# Changes at the interface of a minibinder and a SnoaL-like domain protein

The starting design was an 83-residue minibinder that lay against a SnoaL-like domain protein from Actinomycetes, touching it mainly through one strand and one helix.

Target sequence: MSPLRTPPAEHTATAAIGQLVTDWYRALDRHDPLPVLSALVTDDVVLHLPEGAVHGHSGLAQWYEAVTHRFFDEEHTLASLEVRLAAGPCAEVDLVVNWQTKVWQAPAARSTWLGFDAHQRWTVAHDGARWRIRTYTVTALAPMPGSPPL

Starting design: SRVRIVFDLLDQLDLSGVTPAQRAFLEALARAMQTGEEGDLAAAQAAYDRLSDRERREVEQLTRGSRYAQQYLEYFAEQARNR

All complex structures were predicted, and effects on binding were computed from them rather than measured.

Along the strand and its flanking loops, binder S1, V3, I5 and F7 formed backbone hydrogen bonds with target L85, V83, L81 and A79, respectively. On the binder's fourth helix, R67 formed salt bridges with target D73 and E75, while Y68, Q71, Y72 and Y75 covered neighboring target strands and the M144–P145 loop.

## 1. Y72→V

After Y72→V, the binder showed a large loss in predicted affinity relative to the starting design. The tyrosine had rested against target M144 and P145, which valine scarcely reached, and binder Q71 also lost its packing with target Q100 and M144. New hydrogen bonds elsewhere did not compensate, suggesting that this loop needed a larger side chain.

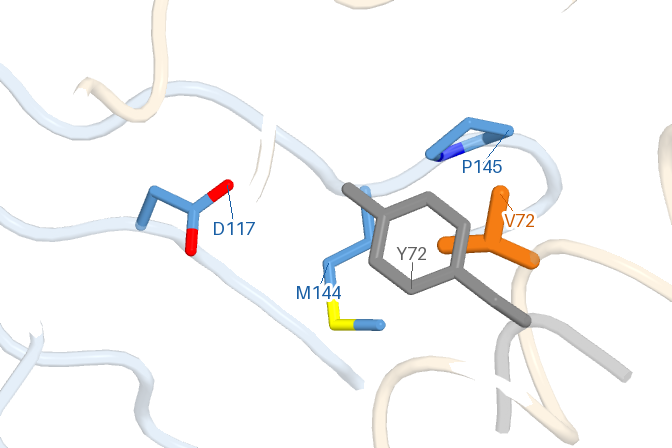
Y72→V near target D117, M144 and P145, with the old side chain gray, the new one orange and target residues blue. Throughout, dashed lines are the polar contacts of just the one model drawn; the discussion ignores those that don't recur across predictions.

## 2. S1→P and F7→L

What S1→P and F7→L did was reduce predicted binding. Both positions kept their backbone hydrogen bonds, while proline added contact with target E10 and L85, and leucine with target L78. These contacts did not explain the decline, and neither change could be blamed separately.

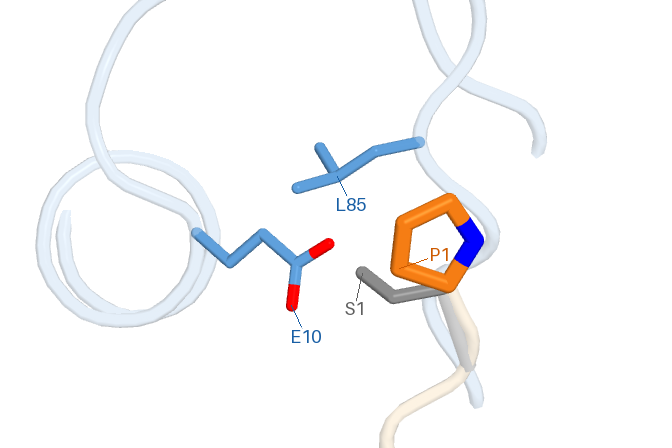
S1→P beside target E10 and L85.

## 3. I5→G and F7→E

For modelled binding, combining I5→G with F7→E was very harmful. The original residues had paired with the backbone of target L81 and A79, but the variant could not be placed reliably. Glycine may have loosened the strand, or glutamate may have been ill suited to packing against nonpolar A79.

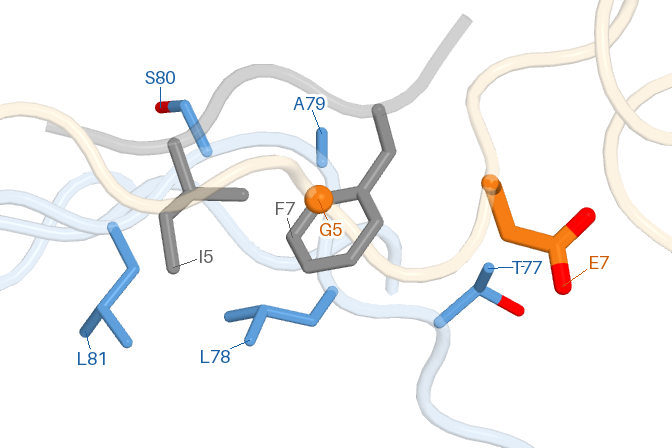
I5→G and F7→E laid onto the earlier design's pose, alongside target T77 to L81.

## 4. Y75→M

In this binder, Y75→M reduced predicted binding. Methionine lay against target P145 just as tyrosine had, so no lost contact accounted for the result. Aromatic rings often stack favorably on proline, and a flexible chain may have been a poorer substitute.

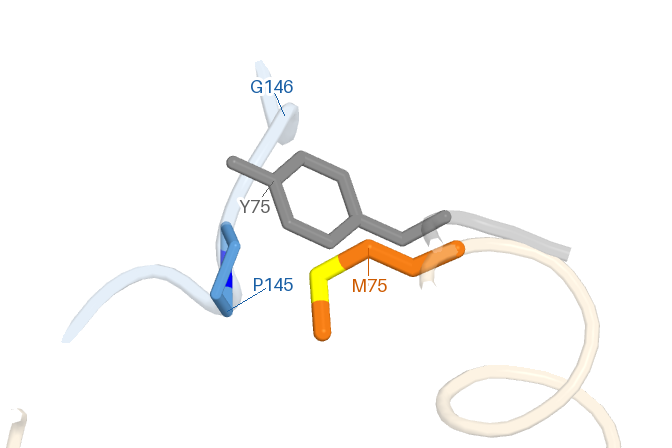
Y75→M beside target P145 and G146.

## 5. F7→L and Y68→A

After F7→L and Y68→A, computed affinity fell below that of the running best. Alanine still touched target T77 and N98 but lacked tyrosine's contact with M144 and hydrogen bond to D117. The binder shifted, and its L7 only grazed the target strand, without the backbone bond to A79. Either change could have contributed.

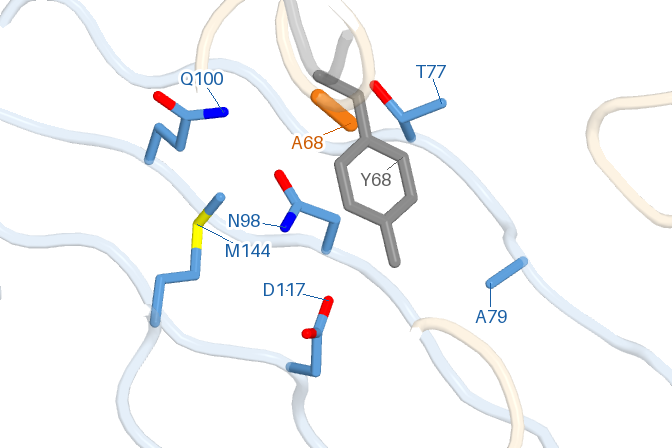
Y68→A among target T77, N98, D117 and M144.

## 6. V3→H and F7→G

The effect of V3→H with F7→G was to reduce predicted binding sharply. Valine had fitted against target T14 and phenylalanine against target A79, but no dependable arrangement emerged for the variant. Crowding by histidine or added flexibility from glycine may have disrupted the strand pairing.

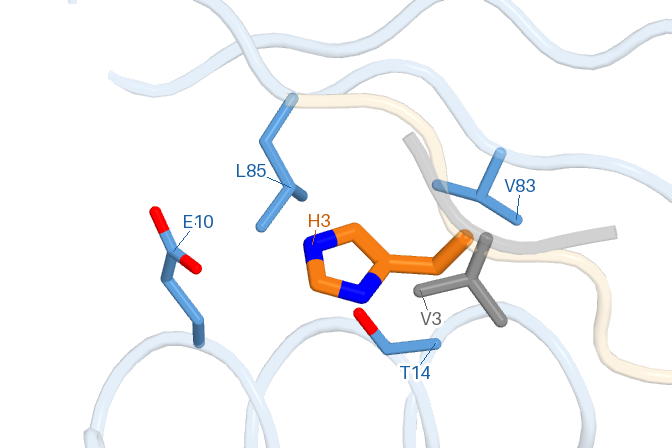
V3→H near target E10, T14, V83 and L85.

## 7. F7→M and Y68→G

For predicted binding, F7→M together with Y68→G was severely detrimental. The original rings had served both parts of the interface, at target A79 and around target T77, N98 and M144. The variant's placement was too uncertain to assign contacts, although glycine could plausibly have destabilized the fourth helix.

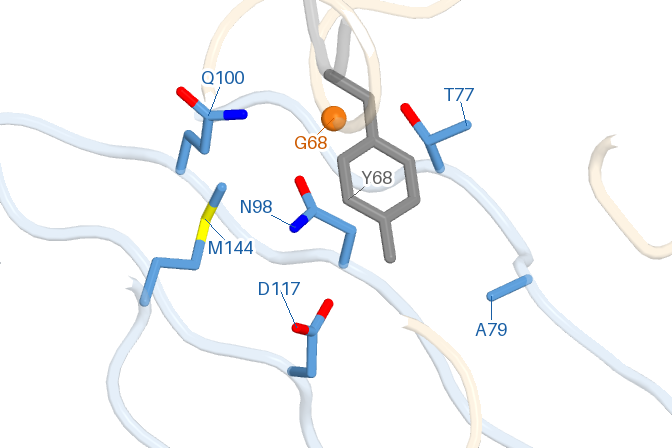
Y68→G with target T77, N98, D117 and M144.

## 8. R67→Q

In the model, R67→Q weakened binding. Glutamine stayed against target E75 and Q100 and hydrogen-bonded to Q100, but gave up the salt bridges to D73 and E75 and the bond to the D73 backbone. This acidic patch apparently favored a positive charge over a neutral amide.

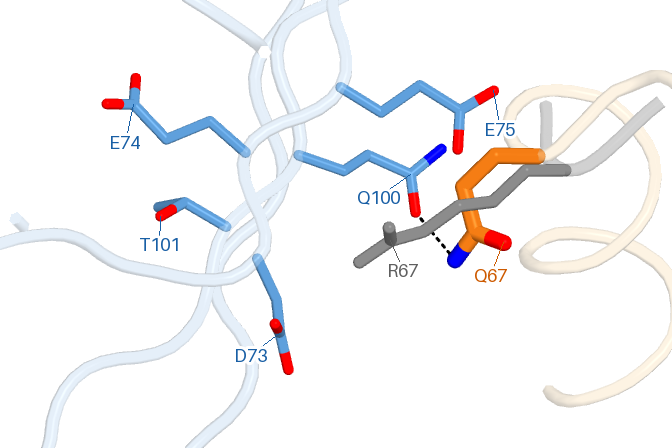
R67→Q facing target D73, E75 and Q100.

## 9. Y68→H

After Y68→H, the binder showed approximate parity in predicted affinity with the running best. Histidine touched and hydrogen-bonded to target N98, perhaps offsetting the loss of tyrosine's contacts with target T77, M144 and D117. The change was not retained, and the starting design remained the running best.

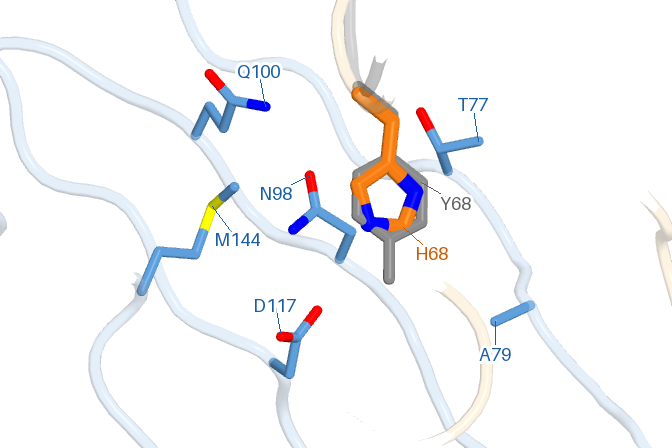
Y68→H near target T77, N98, D117 and M144.

## 10. E55→Q and F76→L

What E55→Q and F76→L did was boost predicted binding greatly, and both were carried forward. Neither position, on the binder's third and fourth helices respectively, touched the target consistently before or after. Direct contacts therefore offered no explanation. Removing a negative charge or altering the binder's internal packing may have helped, but the two were not separated.

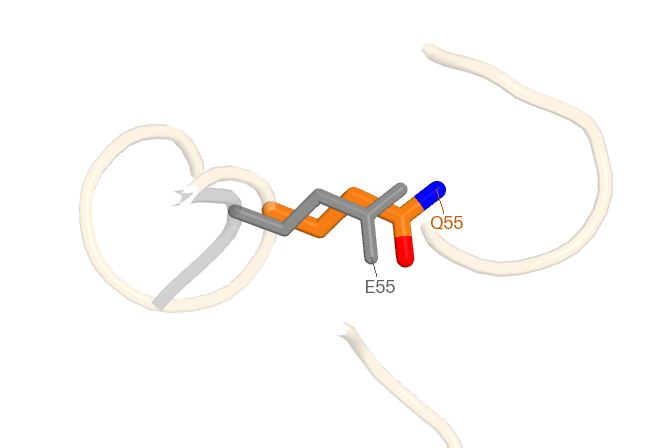
E55→Q, with no target residue near enough to be drawn.

## 11. S1→V and R67→H

For computed binding, S1→V with R67→H was very harmful relative to the new running best. Valine kept the backbone bond to target L85 but lost the hydrogen bond that serine now made to target E10. Histidine bonded to target Q100 but lacked arginine's salt bridge to E75 and bond to the D73 backbone. A salt bridge between binder R4 and target E82 also disappeared. The result was consistent with a preference for charge at position 67, without isolating it.

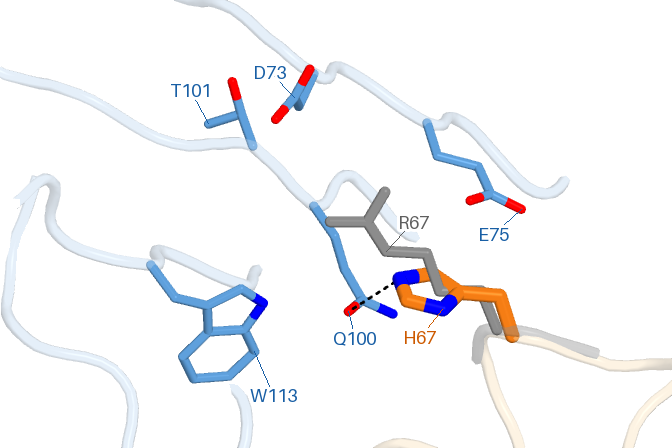
R67→H facing target D73, E75 and Q100.

## 12. V6→D and Q55→E

In this binder, V6→D and Q55→E lowered predicted binding. Position 6 only brushed target A79 and S80 in either form, and position 55 still had no stable partner on the target, leaving the decline unexplained by contacts. Aspartate's low strand propensity or the added negative charge, including the restored E55, could have mattered.

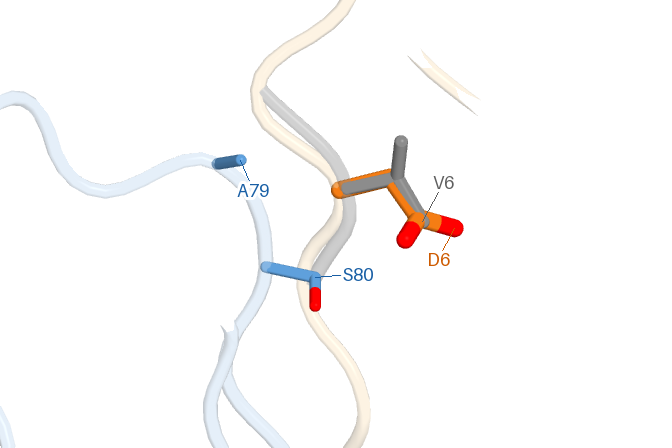
V6→D beside target A79 and S80.

## 13. Q71→G

After Q71→G, the binder showed a gain in predicted affinity and became the running best. Glutamine had lain against target Q100, W113 and M144, whereas glycine made almost no contact. Other residues rearranged: the hydrogen bond to target D117 passed from binder Y68 to Y72, Y68 reached target A79, and binder F7 exchanged target L78 and S80 for T77. Removing the side chain may have let these rings settle more favorably.

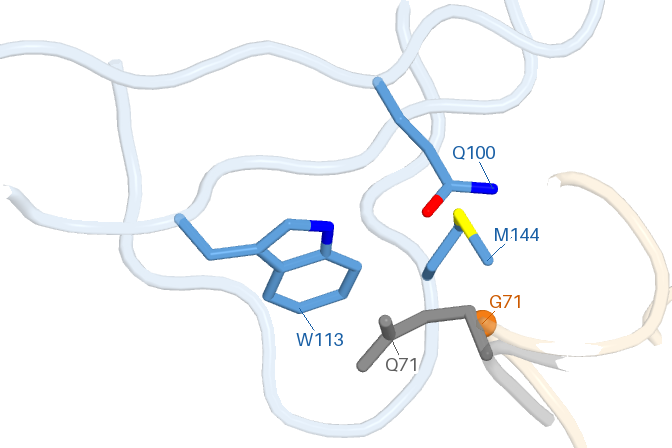
Q71→G near target Q100, W113 and M144.

## 14. R2→G

What R2→G did, essentially, was leave modelled binding as it was, and it was not kept. The salt bridge to target E82 vanished, as did binder S1's contacts with target E10 and L85. Arginine had also sat against positively charged target R84, so relief of repulsion may have balanced these losses.

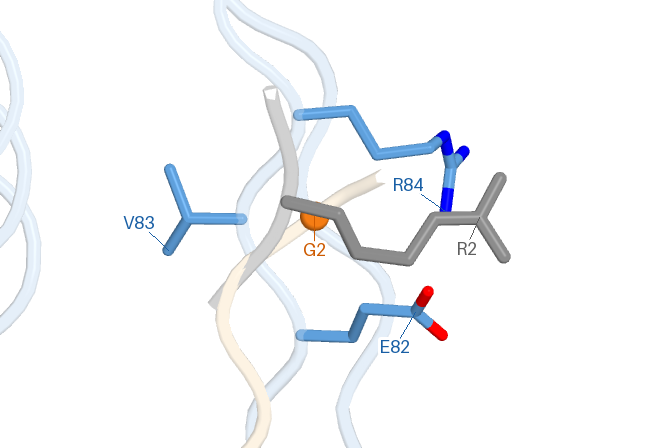
R2→G alongside target E82, V83 and R84.

## 15. D53→P and Q61→L

For predicted binding, D53→P with Q61→L was largely inconsequential, and neither was carried forward. Both positions lay on the binder's third helix, without persistent target contact in either design. Binder S1 lost its packing against target E10, apparently at little cost.

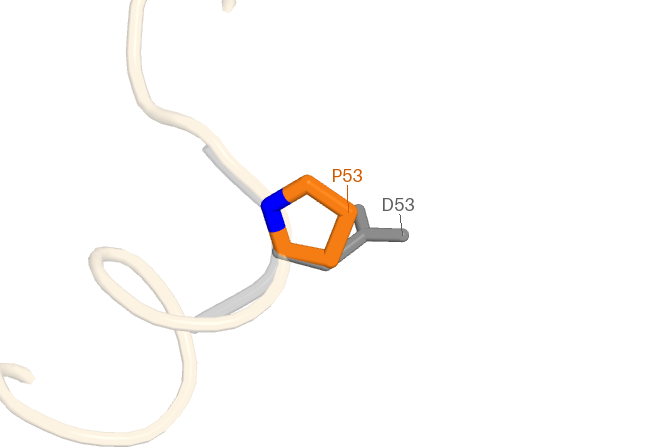
D53→P, with no target residue within drawing range.

## 16. L41→F

In the prediction, L41→F reduced binding. Leucine had reached from the binder's second helix to target P145, but phenylalanine held no lasting contact with the target. The larger, more rigid side chain may not have fitted beside binder Y72 and Y75, which met the same proline.

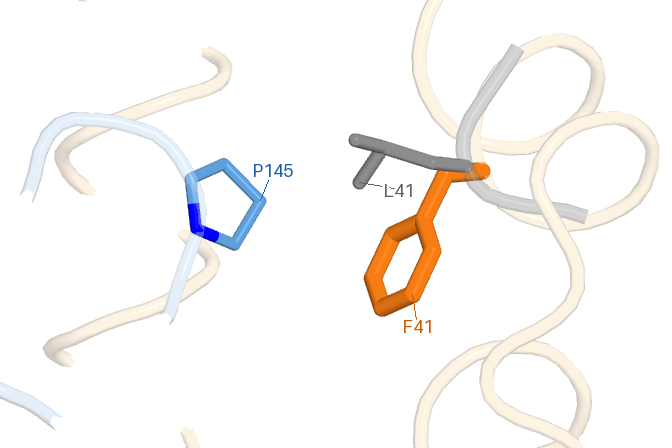
L41→F near target P145.

## 17. R4→Q

After R4→Q, the binder showed a large loss in computed affinity relative to the running best. Both side chains lay against target E82, while farther away binder R67 lost its salt bridge to target D73 and gained a hydrogen bond to Q100. Weaker attraction to the acidic surface was a plausible cause, although the local contacts did not explain the size of the effect.

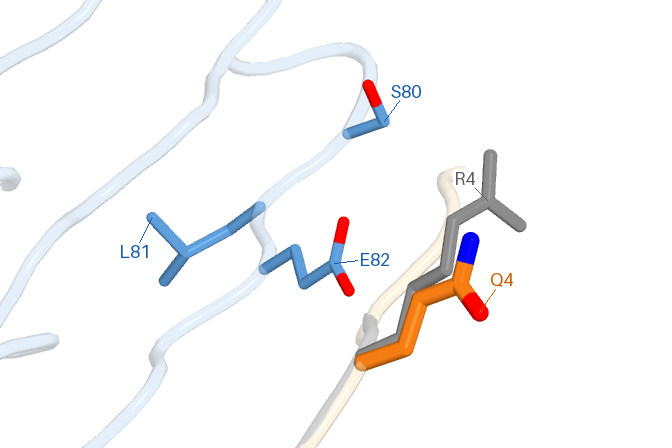
R4→Q alongside target S80, L81 and E82.

## 18. I5→L

The effect of I5→L was to leave predicted binding about the same, and isoleucine was retained. Leucine preserved the backbone hydrogen bond to target L81 but not the packing against it, suggesting that this packing was dispensable while the strands stayed paired.

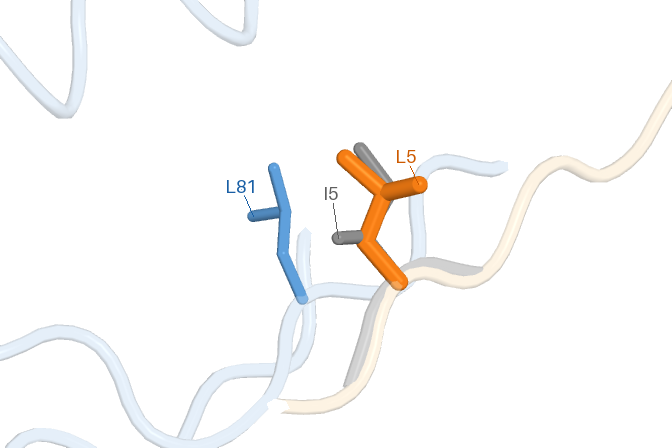
I5→L beside target L81.

## The final design and the target's preferences

The best design overall was design 13, which carried E55→Q, Q71→G and F76→L. It was predicted to bind far better than the starting design, with a confidently modelled interface.

Final design: SRVRIVFDLLDQLDLSGVTPAQRAFLEALARAMQTGEEGDLAAAQAAYDRLSDRQRREVEQLTRGSRYAQGYLEYLAEQARNR

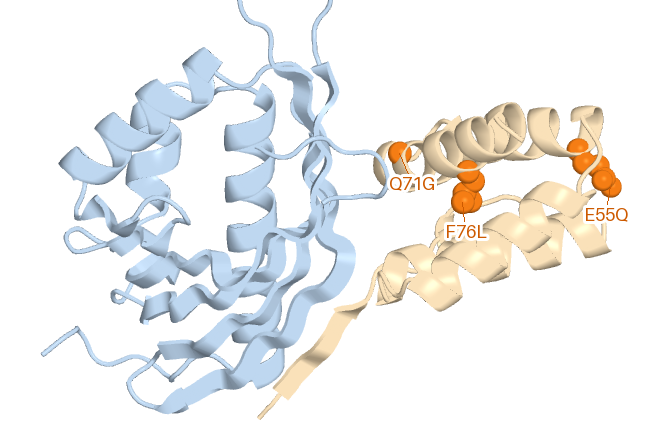
The whole final complex, with the target pale blue, the binder pale orange and side chains differing from the start as orange spheres.

The predictions favored a binder strand paired with target A79 to L85, with valine at position 3, isoleucine or leucine at 5 and phenylalanine at 7. Every design that replaced F7 fared worse, although each carried a second change. Pairs of changes that put glycine or an acidic residue at positions 5 to 7 were also unfavorable. Arginine was preferred over glutamine at binder position 4, beside target E82, and at 67, beside target D73 and E75, whereas binder R2 was dispensable.

Around target M144 and P145, the predictions favored tyrosines at binder positions 72 and 75 and leucine at 41, and argued against valine, methionine and phenylalanine, respectively. Position 68 accepted either tyrosine or histidine, both rings capable of hydrogen bonding, and position 71 did better with glycine than glutamine. Away from the contacts, Q55 and L76 were favored as a pair, for reasons that remained unresolved.